# Designing a minibinder against RecX

The target is the regulatory protein RecX from Imperialibacter. Bacterial RecX proteins are known as modulators of the recombinase RecA. The site considered here is built from helices and the loops between them, and it offers a mixture of small, aromatic and charged side chains.

Target sequence: MTEADKKRIKPHLSKMAHYCSMQERAVSDILLKLRSAALSDDDKNHIVATLKKEGFLDEARYARAFANDKFKLNQWGRIKIGYALRMKQVDSAIIEEGLEQIDKEDYQELIATLATRKLKDTRSTSAADRNNKIARFLLQRGFESDLVWKTIQALP

The starting design is a helical minibinder of 88 residues: GKAPKELRENIKEVKKVEKKSEKAQKAGKKFSPELRKEIIEYAAIIVELVEAVGDEDKELNKEGMKHLRKIRYFALQVRIQEEEEAEQ

Predicted complex (target, then binder):
């Protein structure tokens, strides 16, 4: 890499390091920010590699933080969280590792809590109609079908 | 453990270093040699404490990671400034 290349890249690297300092970022966030910069694809790849080497950027860390926040704060199921991470172009192995951080008992408890809350708010014509409405609600939030129906079967 | 207490104390100190660094940067000034030493020292300390705390206190770890990201940015600025000075 020439000294001219280093001088051309350095301001962008510094700006992206600052961007990473504000919150965890995915690689796709960096590439989006650099899309209009006068940089080649090789330049952008160099910036991303440097950010990873220096500890500014870590997609496993990003995925774990994202999954935790969406589960705890937005009450999303794993399917919805995983889809959102795929839209950030995070690799599927990293997504699965991040989702594994969600405690299994907490996850099942959330599904039960949401199902019970929805039961209280649901008007229905039959037990089957009731169960279908609760299932649709939970599936739309990204909970797995087998866990949804298992939870519904345990309702009074 | 002792690591959560140490991380809490060092977060207080690193916030002061961050404030000094932000002030110098907004003023367009290079970091003083004393400030550069503080930045490098606290980057090393916070990394070790965040790793030691791990999952023992997840909220504290999250706060520690926030400050680690900030101080790493300033450590990069120290390196840039020193490289520029060496080229003169």

The binder meets RecX with its third helix. At one end, its Lys62 forms a salt bridge with target Asp69, and its Met65 rests against target Arg61. In the middle, binder Arg69, Arg72, Tyr73, Leu76 and Gln77 face the target's stretch from Ser14 to Glu24 and its loop at Gly55 and Phe56. Farther along, binder Arg79 pairs with target Glu54, while binder Ile80 and Glu83 meet target Lys10.

Each candidate carries mutations in the binder and is compared with the incumbent, the best design so far, from which it is made. All structures and outcomes described here come from computation, with no experimental measurement behind them.

## The middle of helix 3

With M65Y/L76F, predicted affinity is about the same as for the starting design, which remains the incumbent. Binder Tyr65 lies against target Arg61, as the methionine does. At position 76, leucine contacts target Phe56, and the larger phenylalanine also reaches target Leu13, Ser14 and Ala17. Meanwhile, binder Arg69 loses its hydrogen bond to the backbone of target Ser21. The added packing and the lost bond may offset each other.

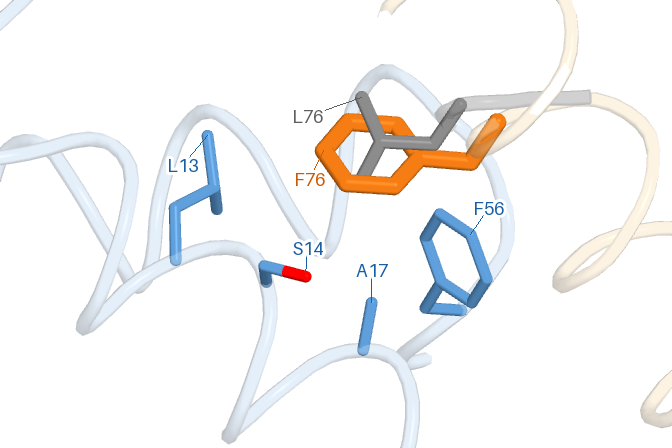
L76F is shown near target Leu13, Ser14, Ala17 and Phe56, with the old side chain in gray, the new one in orange and target residues in blue. In every panel, a dashed line is a polar contact in that particular model; the description keeps to bonds found in a majority of the models.

The candidate M65Y/L76V/R79A has far lower predicted affinity and is dropped. It cannot be placed reliably on the target, so only the old contacts offer clues. Valine is shorter than the leucine that reaches target Phe56 and is less favorable in a helix, and alanine cannot keep the salt bridge to target Glu54. Either loss could matter, and their effects cannot be separated from each other or from M65Y.

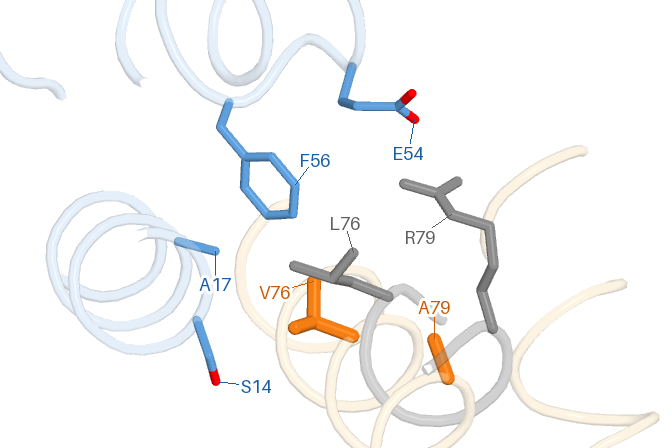
L76V and R79A are shown with target Ser14, Ala17, Glu54 and Phe56.

R69Y on its own makes the modelled interface deteriorate sharply. In the incumbent, binder Arg69 forms a salt bridge with target Glu24, lies along target Ser21 and Gln23, and donates a hydrogen bond to the Ser21 backbone. The variant has no dependable binding geometry. A rigid, neutral ring probably cannot replace a flexible chain with a positive tip in this polar spot, and the arginine stays.

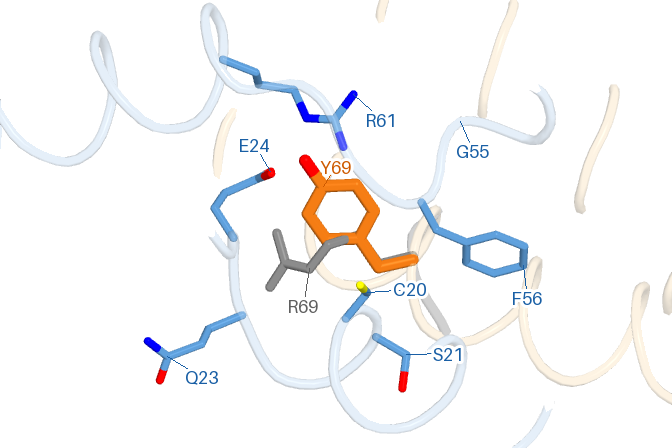
R69Y, laid onto the earlier design's pose, is shown among target residues including Ser21, Gln23, Glu24 and Arg61.

For Y73F, predicted affinity is lower, and tyrosine is kept. Both rings sit against target Ala17 and His18, so the mutation removes a hydroxyl while preserving the packing partners. Elsewhere, binder Glu87 is no longer near target Glu3, a separation of like charges that should do no harm. The contacts do not explain the decline, although the hydroxyl may suit the polar surroundings of the ring.

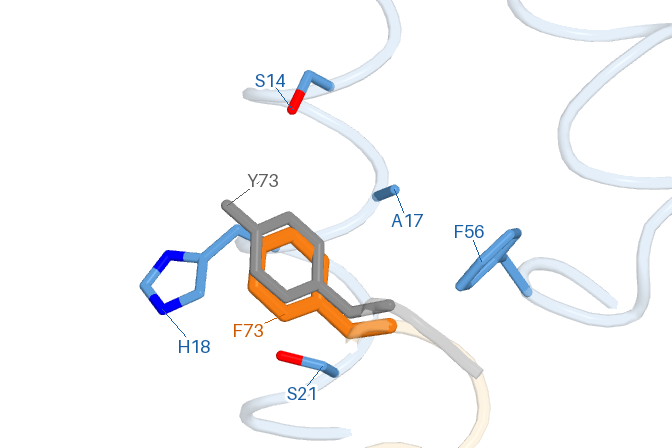
Y73F is shown with target Ser14, Ala17, His18, Ser21 and Phe56.

## The rim and the supporting helices

With N10V/A52E/D55N, the modelled interface improves, and this candidate becomes the incumbent. Binder position 10 in helix 1 and position 52 in helix 2 make no lasting contact with RecX before or after. In a binder loop, the new Asn55 just grazes target Gln101, where aspartate has no steady partner. So faint a contact hardly explains the gain. An indirect effect through the binder's fold or charge is possible, and no single mutation can be credited.

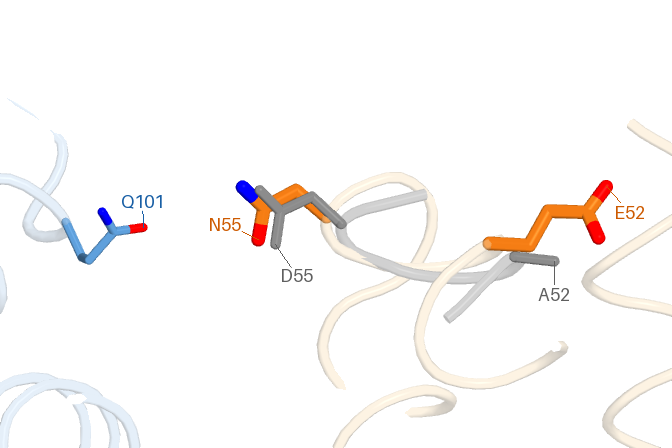
D55N and A52E are shown with target Gln101.

K66Y/K70L gives much lower predicted affinity and is not carried forward. Both lysines sit in helix 3 and only brush target Ser21. Binder Leu70 does the same, while binder Tyr66 gains packing against target Met22. However, binder Arg72 loses its backbone hydrogen bond and packing with target Gly55, and it no longer lies near target Arg61. A new hydrophobic contact at the rim seems to come at the expense of a central interaction, though removing two positive charges may also contribute.

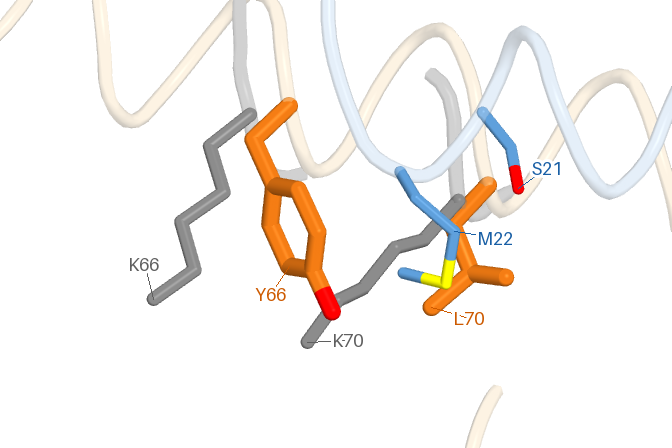
K66Y and K70L are shown beside target Ser21 and Met22.

V47K leaves predicted affinity essentially unchanged, so the incumbent stands. Neither valine nor lysine at this helix 2 position holds a contact with the target. The position apparently tolerates a switch from a small hydrophobic side chain to a long charged one.

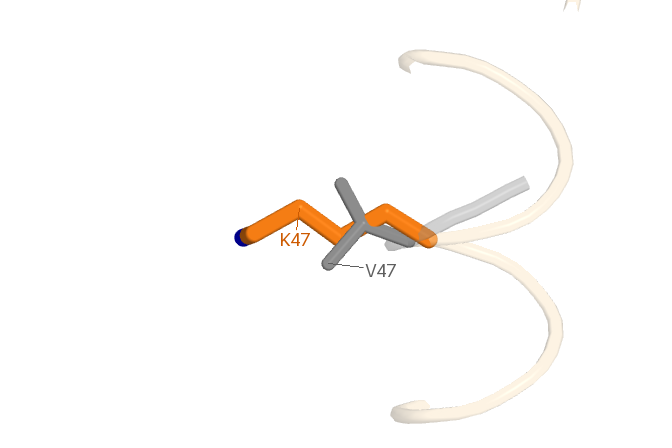
V47K is shown in close-up, with no target residue near enough to be drawn.

For I39V/E48K, predicted affinity is higher, and both mutations pass into the new incumbent. One shortens a hydrophobic side chain by a carbon and the other reverses a charge. Both lie in helix 2, and neither position engages RecX in either design, so direct contacts cannot account for the result. The pair might alter how helix 2 supports the binding helix.

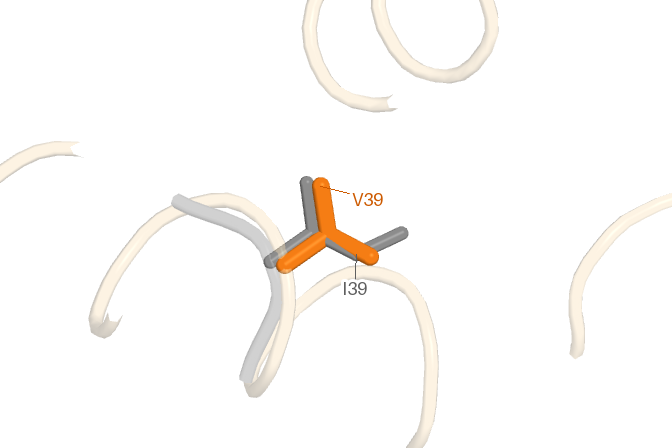
I39V is shown in close-up, with no target residue within drawing range.

Adding A43F improves the modelled interface, and the incumbent now includes it. Binder position 43, also in helix 2, has no stable target contact as either alanine or phenylalanine. Here the gain belongs to a single mutation, but the contacts leave its cause open. One reasonable inference is that the large ring fills space within the binder and steadies helix 3.

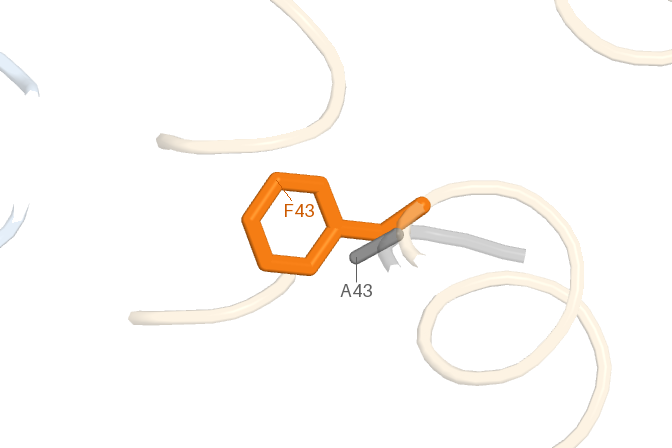
A43F is shown in close-up, with no target residue close enough to appear.

## The face against target Ser21 and Phe56

With R72K/Y73R, the modelled interface deteriorates severely, and the candidate is set aside. In the incumbent, binder Arg72 hydrogen-bonds to the backbone of target Glu54 and Gly55 and lies against target Gly55 and Phe56. Binder Tyr73 covers target Ala17, His18 and Ser21.

The variant docks differently. Its Lys72 bonds to the backbone of target Cys20, pairs with target Glu24 and contacts target Ser21 and Phe56, still close to the like charge of target Arg61. Its Arg73 merely skims target Ser21 and Met22. The new polar contacts apparently cannot make up for the lost aromatic packing and the original hold on the target backbone.

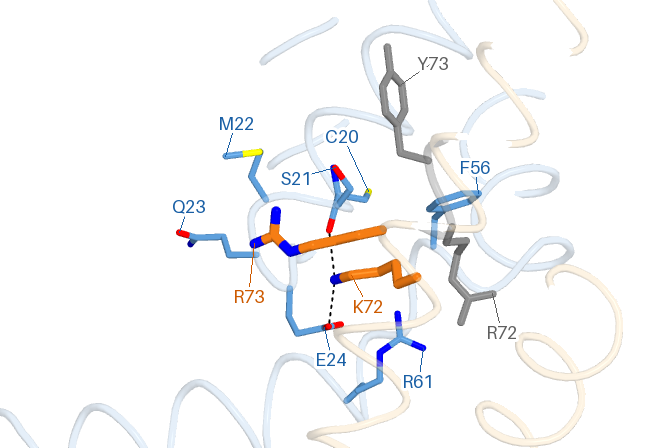
R72K and Y73R are shown with target residues including Cys20, Ser21, Met22, Glu24 and Phe56.

Y73Q alone yields far lower predicted affinity, and the incumbent is retained. Binder Gln73 makes a hydrogen bond to the backbone of target Ser21, but the packing against target Ala17, His18 and Ser21 is gone and the binder sits differently. Together with the milder decline for phenylalanine, this suggests that the ring helps position the binder and that the hydroxyl adds something further.

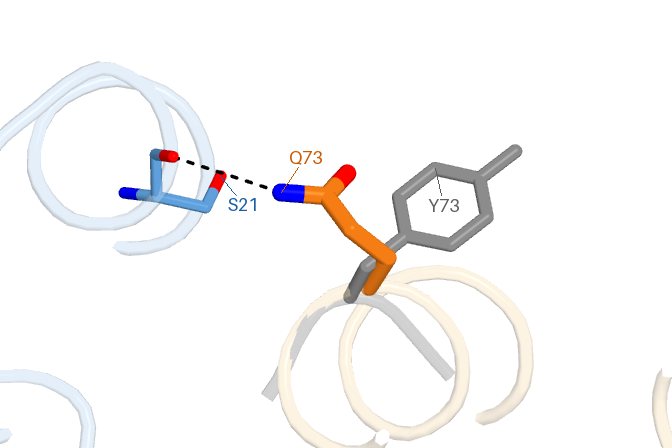
Y73Q is shown beside target Ser21, with the old binder laid onto the new pose.

The pair Y73F/L76P brings a steep deterioration of the modelled interface and is discarded. No trustworthy arrangement of the complex emerges. Y73F is already unfavorable in the starting design, and L76P also removes the leucine that meets target Phe56. Proline lacks the backbone hydrogen needed for helical hydrogen bonding, so distortion of helix 3 is a plausible added cost.

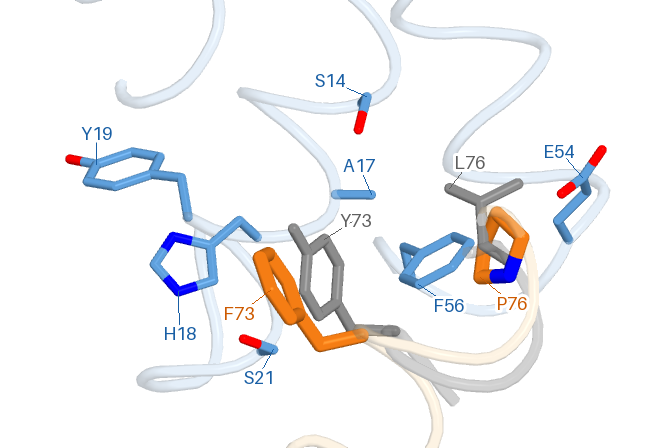
L76P and Y73F, laid onto the earlier design's pose, are shown with target residues including Ala17, His18, Ser21 and Phe56.

For R69M/K70E/Q77M, predicted affinity is lower, and none of the mutations is kept. Binder Met69 packs against target Ser21, Phe56 and Arg61 but gives up arginine's contact with target Gln23 and its salt bridge to target Glu24. Binder Glu70, like the lysine, only grazes target Ser21, and binder Met77 trades a hydrogen bond with target Ser14 for a light touch. Binder Arg72 also loses its bond to the backbone of target Gly55. The missing salt bridge is a likely contributor, in keeping with R69Y.

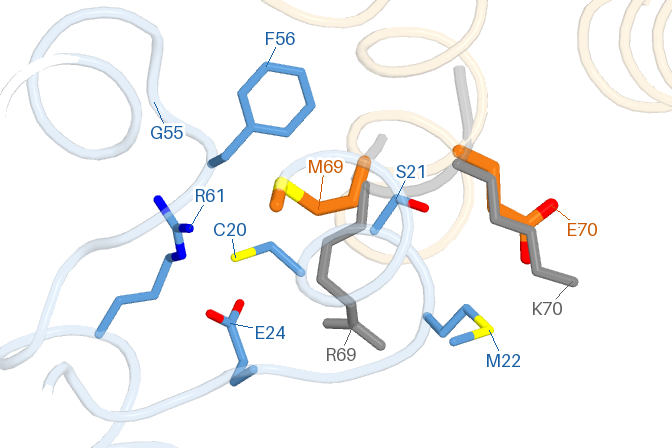
R69M and K70E are shown with target residues including Ser21, Glu24, Phe56 and Arg61.

## Helix 2 and the edges of the interface

A44P/K48E leaves the modelled interface about as good as before, and the incumbent stays. Neither helix 2 position makes a persistent target contact in either design. Proline appears to be tolerated here, away from the binding helix, although that says little about real folding stability. K48E also undoes an earlier mutation, hinting that binder Lys48 is dispensable, but the accompanying proline prevents a clean comparison.

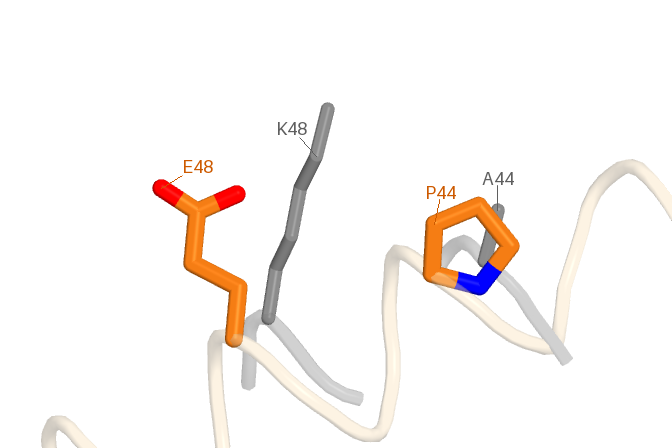
A44P and K48E are shown in close-up, with no target residue near enough to be drawn.

With Q77M alone, predicted affinity holds roughly level, so glutamine remains. The hydrogen bond from binder Gln77 to target Ser14 gives way to a marginal contact at no evident cost. This suggests that the decline with R69M/K70E/Q77M arises mainly at binder position 69, position 70 or both.

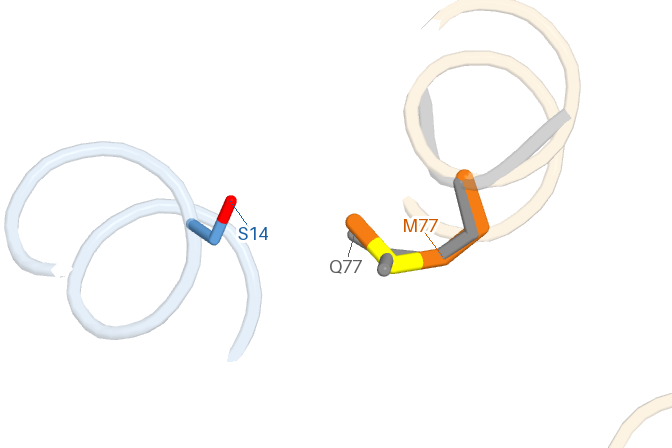
Q77M is shown next to target Ser14.

E84S/E87D makes no appreciable difference to predicted affinity and is not adopted. Near the end of helix 3, binder Glu84 brushes target Lys10 and binder Glu87 brushes target Lys7. The shorter replacements lose these contacts. Although the original charges are complementary, such glancing encounters probably contribute little.

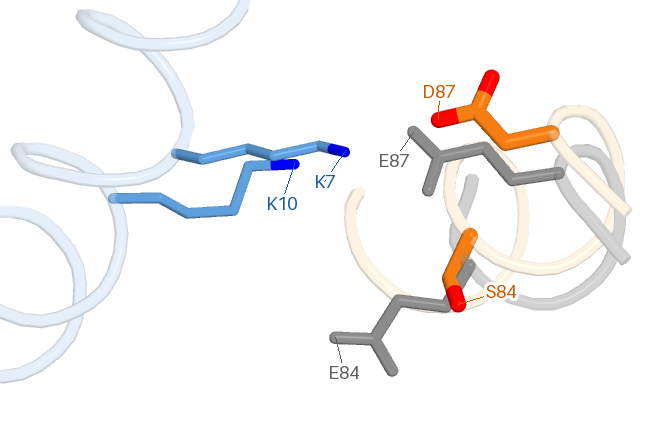
E87D and E84S are shown with target Lys7 and Lys10.

With N55D/E87A, the modelled interface is much the same, and the incumbent is unchanged. Binder Ala87 loses the faint contact with target Lys7, while the restored Asp55 grazes target Gln101 just as asparagine does. This casts doubt on binder Asn55 as the source of the earlier gain, though the reversal is not tested alone.

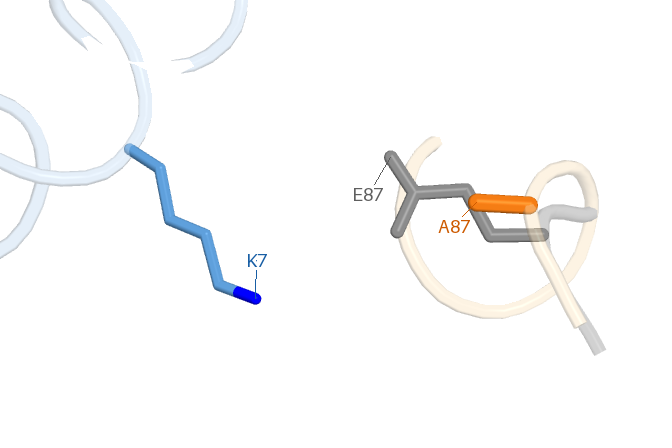
E87A is shown with target Lys7.

## The interface as a whole

The best design carries N10V/I39V/A43F/E48K/A52E/D55N. Its predicted affinity is far higher than that of the starting design, and its interface is modelled with confidence.

Final sequence: GKAPKELREVIKEVKKVEKKSEKAQKAGKKFSPELRKEVIEYFAIIVKLVEEVGNEDKELNKEGMKHLRKIRYFALQVRIQEEEEAEQ

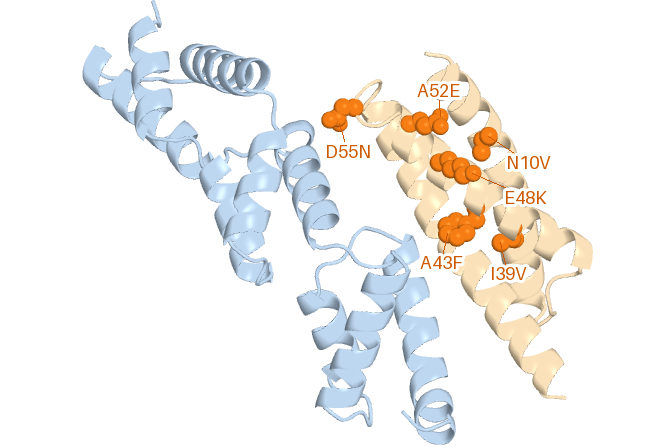
The whole final complex is shown with the target in pale blue, the binder in pale orange and the side chains that differ from the start as orange spheres.

The predictions favor a binder that keeps the central face of helix 3 intact. They favor arginine at binder position 69, where it pairs with target Glu24, and tyrosine at 73, over target Ala17, His18 and Ser21. Binder Arg72 also appears important, since candidates that lose its hold on the backbone of target Gly55 fare worse, although it is never mutated alone. Binder position 76 seems to need a sizeable hydrophobic side chain, leucine or phenylalanine, against target Phe56.

Around this center, binder Lys62 and Arg79 pair with target Asp69 and Glu54, and binder Ile80 rests on target Lys10. These are reasonable to keep, though their individual contributions are untested. Binder positions 65, 77, 84 and 87 look more permissive.

The predictions disfavor removing the charge at binder position 69 or the ring at 73. They also disfavor the combinations that put valine or proline at 76, or that replace both Lys66 and Lys70 with hydrophobic residues. Every predicted gain comes from mutations outside helix 3, so the favored approach is to preserve the contact face and vary the scaffold that supports it.